The target was the ribosomal silencing factor RsfS from a Bacteroidota bacterium.

Target sequence: MSKRAAPAKTALPTAERLALVQEVLASKKVEDILSLDLRSLGYLLCDYFVIGTAESDRQAQAAVDGILTRLKEVEGPLDSYRVEGYEVGQWILLDLGDIIVHVQQPEVRRYYRLEELWGDAKQYPYA

Starting minibinder: DEEEMIEAQREEMKALQSLLSYLKKNGASEEILKEVRQDFLDFLSLAREIMVEIIERERERERQ

Co-folded model of the target and the binder:
Amino acid sequence: MSKRAAPAKTALPTAERLALVQEVLASKKVEDILSLDLRSLGYLLCDYFVIGTAESDRQAQAAVDGILTRLKEVEGPLDSYRVEGYEVGQWILLDLGDIIVHVQQPEVRRYYRLEELWGDAKQYPYA
Amino acid sequence: DEEEMIEAQREEMKALQSLLSYLKKNGASEEILKEVRQDFLDFLSLAREIMVEIIERERERERQ
Repeated sequence: MSKRAAPAKTALPTAERLALVQEVLASKKVEDILSLDLRSLGYLLCDYFVIGTAESDRQAQAAVDGILTRLKEVEGPLDSYRVEGYEVGQWILLDLGDIIVHVQQPEVRRYYRLEELWGDAKQYPYA
Repeated sequence: DEEEMIEAQREEMKALQSLLSYLKKNGASEEILKEVRQDFLDFLSLAREIMVEIIERERERERQ
């Protein structure tokens, strides 16, 4: 029986993290998945926002849980991430540093119009 | 009103974005950039809280 720990994992490049985030959101049936490239505007907040619509608090929570689980499987333990709004689930913010994921219920998505705030950013709808 | 509050929040976030850009262009330290980034995230968190309150009020009205 091997007792050795798995080889050390390293953080994915941001582009691969982005693809993984998008794929997990889609697998949880999050809809209207949209990525905003904030780098194209010269801003230093983060590299990307990823915005998706979840129909319920439970779906939003499952999407965020899925992203974290999958990232930990690939990269190993995550040292610094921040989750806000998880328990209410109307708008969950997952700050991964380079990517900030927003999972919003439909009313929030329509009212706040987060993607319109960065109208000049390059936008990528997911499939 | 609530729409004016949300628009004010959006304008403040634009101002923080501009501040980040200005500070980077002018050679601000990474520590300063991280602090302004944190201010932006705190402001976004406030917007999230305001939206939750608005939606809960709308749902309560629909039940009546």

All structures and changes in binding described here were computed, and none was measured.

## Variant 1

The first variant combined Q17->M, F40->K and R59->H. Q17, in the binder's first helix, had touched target Y43 and W118. In the second helix, F40 had rested on target L45 and W118, while R59 had hydrogen-bonded to target Q105 and formed a salt bridge with E107.

It scored below the starting design, which remained the incumbent. No reliable complex was predicted. A charge on a hydrophobic patch and the removal of a salt-bridging arginine were both plausible causes.

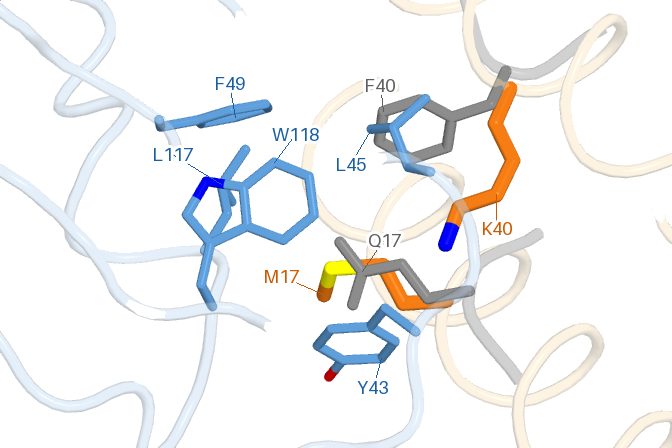
Q17->M and F40->K near target Y43, L45 and W118, with old side chains gray, new ones orange and target residues blue. Each close-up shows one of several predicted models, with close polar atoms joined by dashes; the text goes by what most predictions agree on, which may be fewer bonds.

## Variant 2

Q17->F replaced the glutamine lying against target Y43 and W118 with an aromatic ring.

Predicted binding was essentially unchanged, and the mutation was not kept. The ring retained both neighbors and reached target L41, suggesting that the site had room for a larger group but did not reward it.

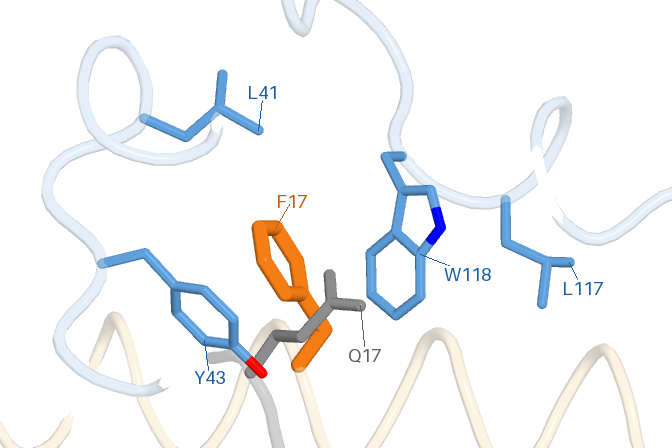
Q17->F with target L41, Y43 and W118.

## Variant 3

R10->E, Q17->M and F40->Y came together. R10, in the first helix, had hydrogen-bonded to the backbone of target Y112 and R113 and leaned on Y112 and L117. Q17 and F40 had both touched target W118.

The combination was predicted to diminish binding and was dropped. M17 and Y40 kept the old packing, but E10 touched only target L117, and binder E7 lost its salt bridge to target R113. Glutamate cannot donate hydrogen bonds as arginine does, which may have outweighed any relief of repulsion from R113.

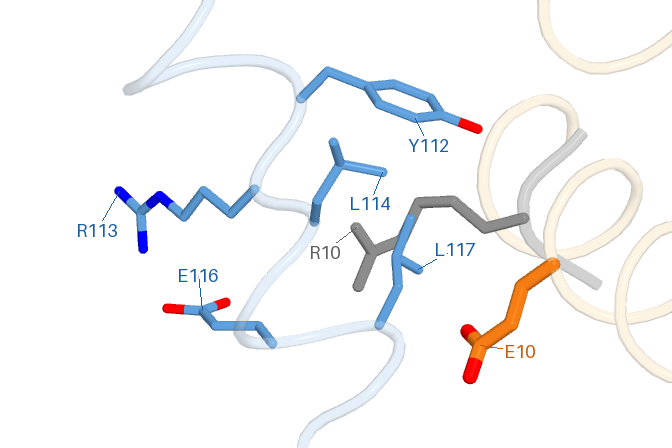
R10->E with target Y112, R113 and L117.

## Variant 4

S45->N, R48->S and I55->K all lay in the second helix. S45 had hydrogen-bonded to target E84, R48 had lain across E84, G85 and W91, and I55 had touched E107.

By the score, this variant was inferior to the incumbent. N45 bonded to the target's G85 backbone and K55 paired with E107, but S48 reached only W91. Binder M51 also lost target W91, and binder L44 lost H102. The new polar contacts apparently did not repay the thinner packing on the target's strands.

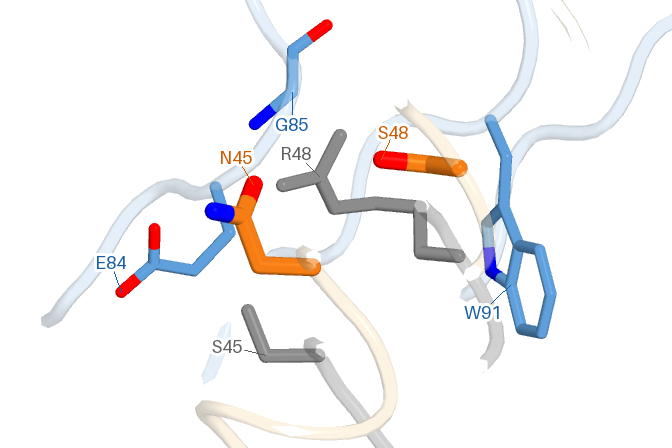
R48->S and S45->N with target E84, G85 and W91.

## Variant 5

S21->D added a negative charge in the first helix, where the serine had only grazed target Y43.

The variant scored level with the incumbent and was set aside. D21 settled against Y43 while binder Q17 lost target W118, perhaps an even trade.

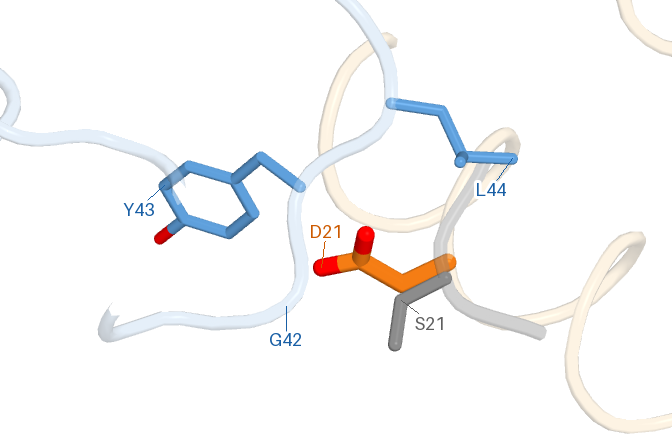
S21->D with target G42, Y43 and L44.

## Variant 6

Q38->W and I55->Y put aromatic residues in the second helix. Q38 had just brushed target R82, and I55 had sat against target E107.

Predicted binding was reduced, so neither was kept. W38 lay on R82 and Y55 touched target Q90 and E107, but binder R59 lost its salt bridge to E107. The tyrosine may have crowded that pair, though it was not tested alone.

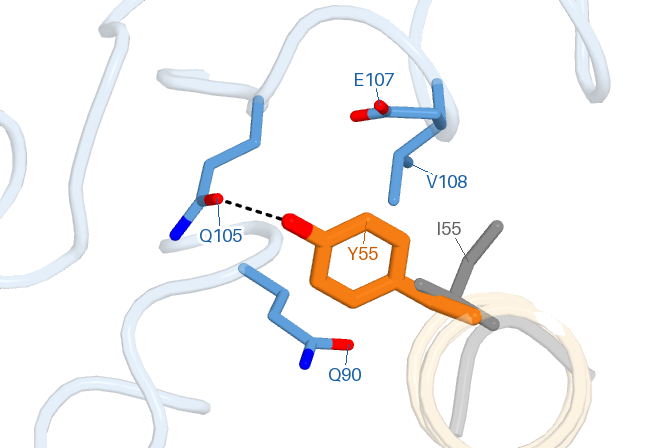
I55->Y with target Q90, Q105, E107 and V108.

## Variant 7

S21->A was paired with M51->R. S21 had made only marginal contact with target Y43, whereas M51, in the second helix, had nestled among target W91, V108, Y111 and Y112.

The pair scored far below the incumbent, and no dependable pose emerged. Since position 21 had tolerated aspartate, the likelier cause was a long, charged side chain forced into a hydrophobic pocket.

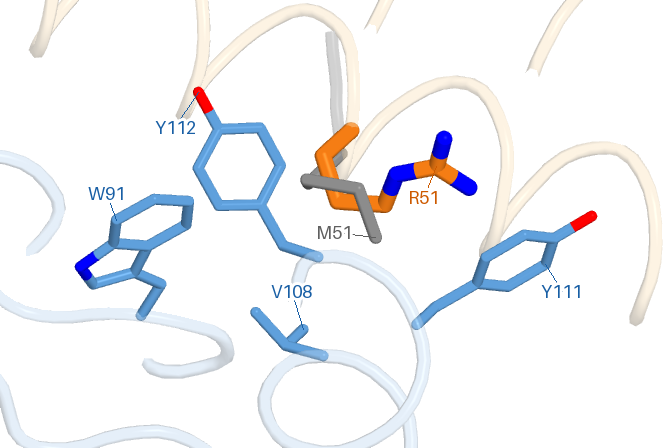
M51->R with target W91, V108, Y111 and Y112.

## Variant 8

This variant carried R10->W, R37->V and L41->T. R10 had hydrogen-bonded to the target backbone at Y112 and R113, and R37, in the second helix, had done so at L45 and G97. Binder L41 had rested on target L45.

Predicted binding was greatly reduced, and the binder could not be placed with confidence. Neither tryptophan nor valine could reproduce an arginine's array of hydrogen bonds, so the design may have lost both anchors, although the threonine could also have contributed.

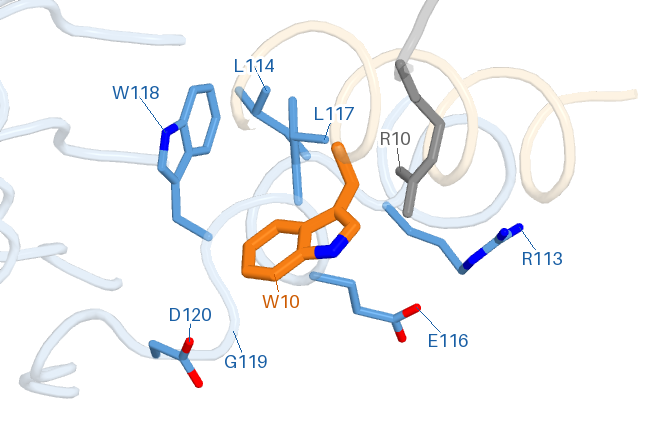
R10->W, with the variant laid onto the earlier design's pose, near target R113, L117 and W118.

## Variant 9

L41->I exchanged the binder leucine that touched target L45 for its isomer.

The mutation was predicted to boost binding, and this variant became the incumbent. I41 lay against R82 on a target strand instead, and binder S45 packed against target E84, although binder E7 lost its salt bridge to target R113. Isoleucine's shape perhaps seated the second helix better on the strands.

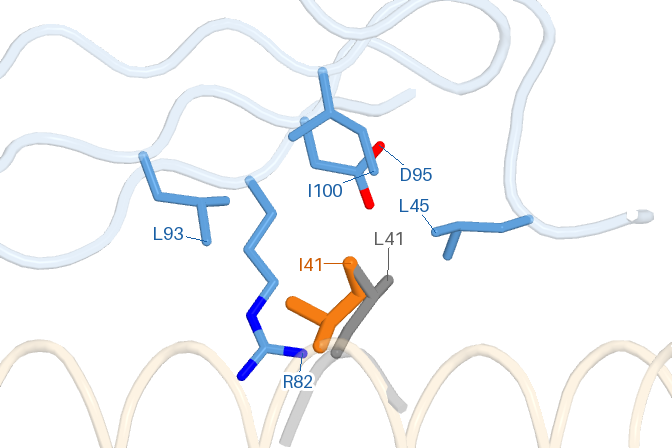
L41->I with target L45, R82, L93, D95 and I100.

## Variant 10

K24->L and I54->T altered one residue in each helix. K24 had touched L44 in a target loop, and I54 had touched Y111 in a target helix.

Predicted binding barely moved, and the incumbent stayed. L24 kept the contact with target L44, as the lysine's hydrocarbon stem presumably had, while T54 made no lasting contact. Binder R10 gained a salt bridge to target E116 but lost its packing on Y112, so small changes may have cancelled.

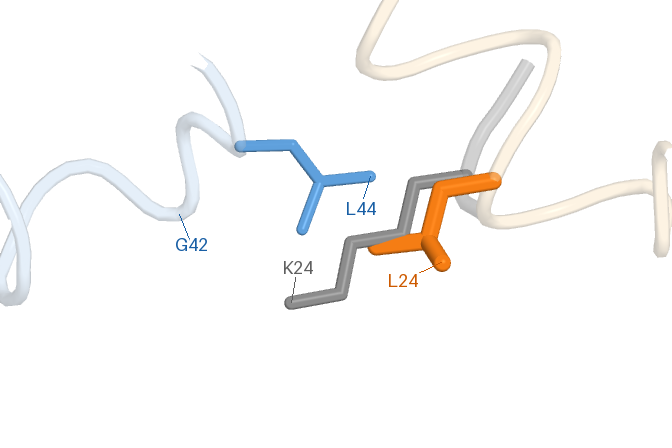
K24->L with target G42 and L44.

## Variant 11

Next came L20->H and E58->G. L20, in the first helix, had covered target L44 and L45. E58, in the second, had no consistent partner.

The score could not separate this variant from the incumbent, which was retained. H20 covered the same leucines and G58 stayed clear of the target. A flat ring seemed acceptable at position 20, even a polar one.

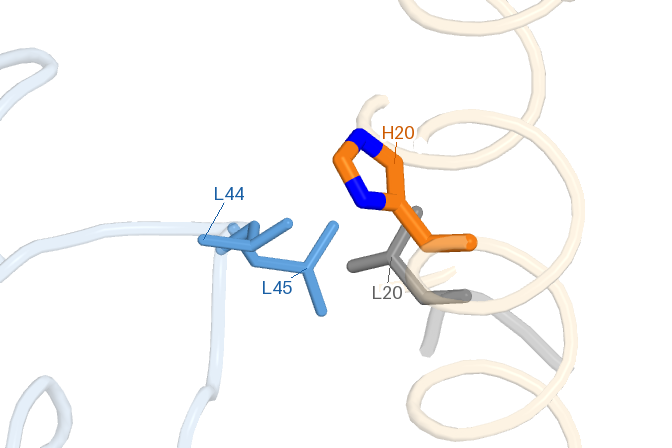
L20->H with target L44 and L45.

## Variant 12

I41->Y, M51->L and E56->D changed the second helix. I41 had touched target R82, M51 had occupied the pocket lined by target W91, V108, Y111 and Y112, and E56 had skimmed target Q90.

The variant scored below the incumbent. Y41 spread over target R82, E84, L93 and D95 and hydrogen-bonded to E84, L51 kept the pocket contacts, and D56 bonded to Q90. However, binder R37 lost its bond to the target's L45 backbone, and binder D42 lost its salt bridge to R82. The bulky tyrosine may have displaced these neighbors.

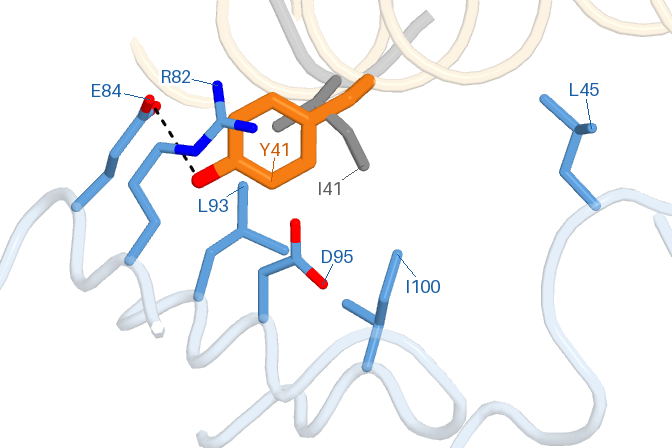
I41->Y with target L45, R82, E84, L93 and D95.

## Variant 13

Q17->W was joined by K24->A. In the incumbent, Q17 had hydrogen-bonded to target Y43 and touched Y43 and W118, while K24 had touched target L44.

Predicted binding was about the same, and neither mutation was carried forward. W17 reached target L38, L41, L45 and W118 but gave up Y43, and A24 still met target L44. The wider hydrophobic contact may only have offset the lost hydrogen bond.

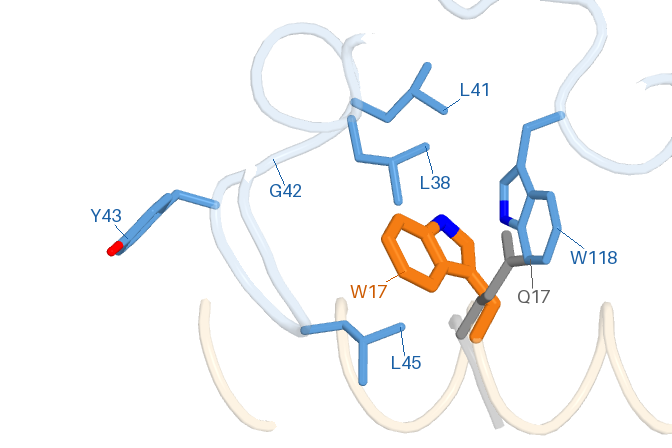
Q17->W with target L38, L41, Y43, L45 and W118.

## Variant 14

E3->A accompanied Q17->F, now on the I41 background. E3, near the binder's N-terminus, had scarcely reached target Y111, and Q17 had engaged target Y43 and W118.

This variant was neither superior nor inferior by the score, so the incumbent stood. A3 remained peripheral, and F17 exchanged Y43 for target L41 and L45 while keeping W118. Again, an aromatic residue at 17 brought no evident advantage.

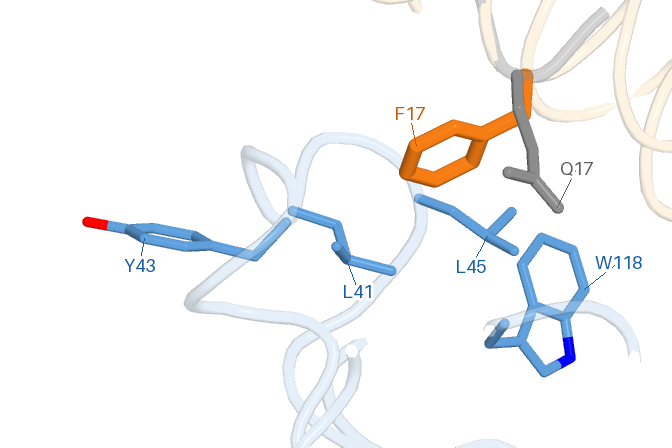
Q17->F with target L41, Y43, L45 and W118.

## Variant 15

S18->N, M51->A and I55->V were introduced together. S18, in the first helix, had no stable target contact. M51 had touched target W91, V108, Y111 and Y112, and I55 had touched target Q90 and E107.

Predicted binding was improved, and all three passed into the new incumbent. N18 still had no partner. A51 touched only W91 and Y111, while V55 met E107, V108 and Y111, and binder I6 also reached Y111. Smaller side chains may have let the binder settle closer to this target helix, but no mutation could be credited individually.

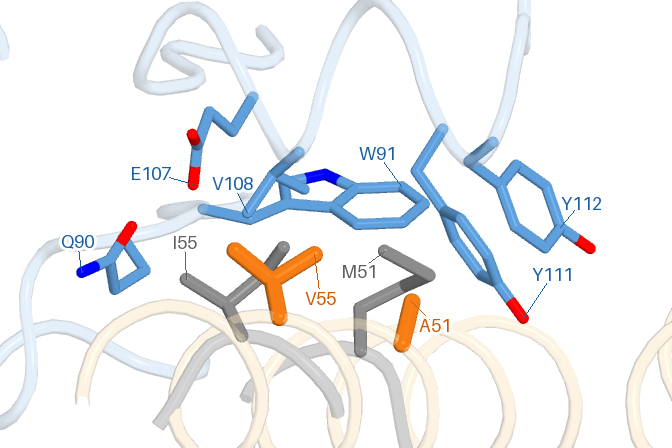
M51->A and I55->V with target W91, E107, V108 and Y111.

## Variant 16

The mutations here were E2->V, A51->Y and E56->H. E2 had been at the fringe of target Y111, A51 had sat against target W91 and Y111, and E56 had touched target Q90.

The variant was far inferior by the score. V2 stayed marginal, H56 lost Q90, and Y51 touched Y111 and Y112 but not W91. Binder R10 lost its hydrogen bonds to the target's Y112 and R113 backbone. A large ring at 51 may have wedged the partners apart, consistent with a pocket short of room.

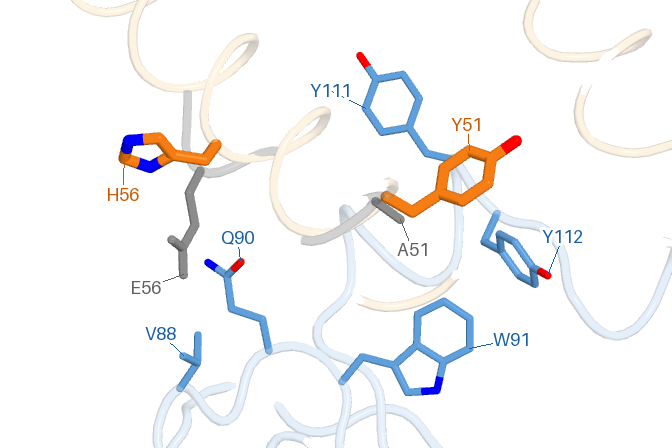
A51->Y and E56->H with target Q90, W91, Y111 and Y112.

## Variant 17

L20->F came with V55->I, which restored the original residue. In the incumbent, L20 had touched target L44, and V55 had touched target E107, V108 and Y111.

The pair scored above the incumbent and replaced it. F20 covered both target L44 and L45, binder S21 hydrogen-bonded to the target's L44 backbone, and binder Q17 gained packing on target Y43 and L45. I55 kept the valine's partners. A closer fit to the target loop was a plausible explanation, though the isoleucine may also have helped.

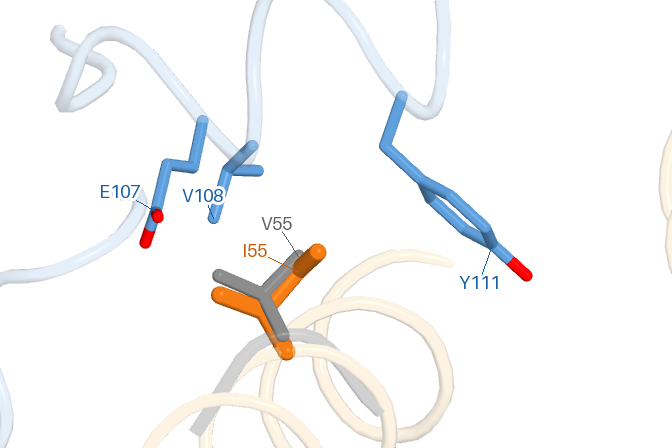
V55->I with target E107, V108 and Y111.

## Variant 18

L44->F was combined with I55->V. Binder L44, in the second helix, had rested on L93 and H102 of the target's strands, and I55 had touched target E107, V108 and Y111.

These mutations were predicted to diminish binding and were discarded. F44 added target F49, W91 and L114, and V55 kept the same partners. Yet binder R10 lost its bond to the target's R113 backbone, and binder M13 lost target L117. The ring may have pushed the first helix away, although the valine's effect was not isolated.

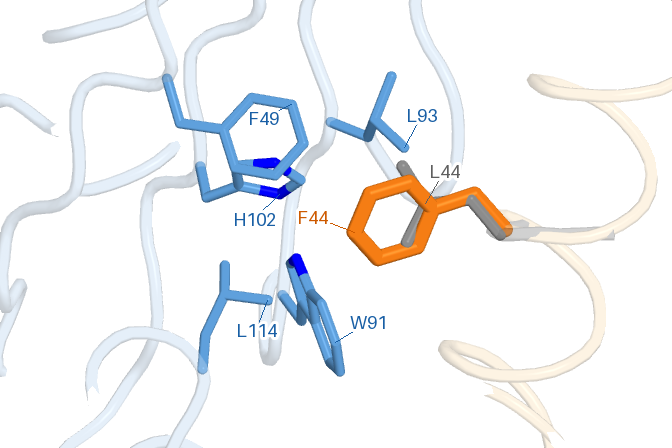
L44->F with target F49, W91, L93, H102 and L114.

## The final design and the target's preferences

Variant 17 was the best design overall. It carried S18->N, L20->F, L41->I and M51->A, scored far above the start, and had a confidently predicted interface.

Final sequence: DEEEMIEAQREEMKALQNLFSYLKKNGASEEILKEVRQDFIDFLSLAREIAVEIIERERERERQ

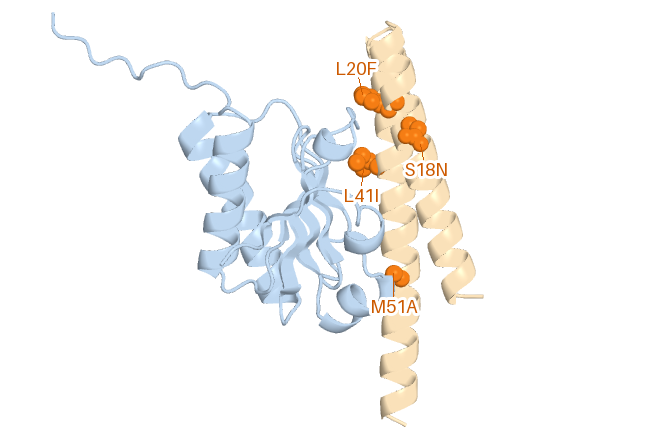
The final complex, with the target pale blue, the binder pale orange and side chains differing from the start as orange spheres.

The predictions favored hydrophobic packing held in place by polar anchors. Binder R10 and R37 hydrogen-bonded to the target backbone, and every variant replacing either scored lower, though always with other mutations present. Binder D42, S45 and R59 supplied partners for target R82, E84 and E107.

Binder F20 and F40 suited the hydrophobic patch around target L45. Against the strands, the predictions favored the long R48 and medium aliphatic residues at binder positions 41 and 44, with I41 the only gain shown in isolation. Near target W91 and Y111, they favored a small residue at binder position 51 with isoleucine or valine at 55. Binder positions 17, 21 and 24 tolerated substitution.

The predictions argued against lysine at 40, arginine at 51, and aromatic rings at 41, 44, 51 or 55, all seen only in combinations. Extra contacts were not favored when the binder's existing hydrogen bonds or salt bridges were lost along the way.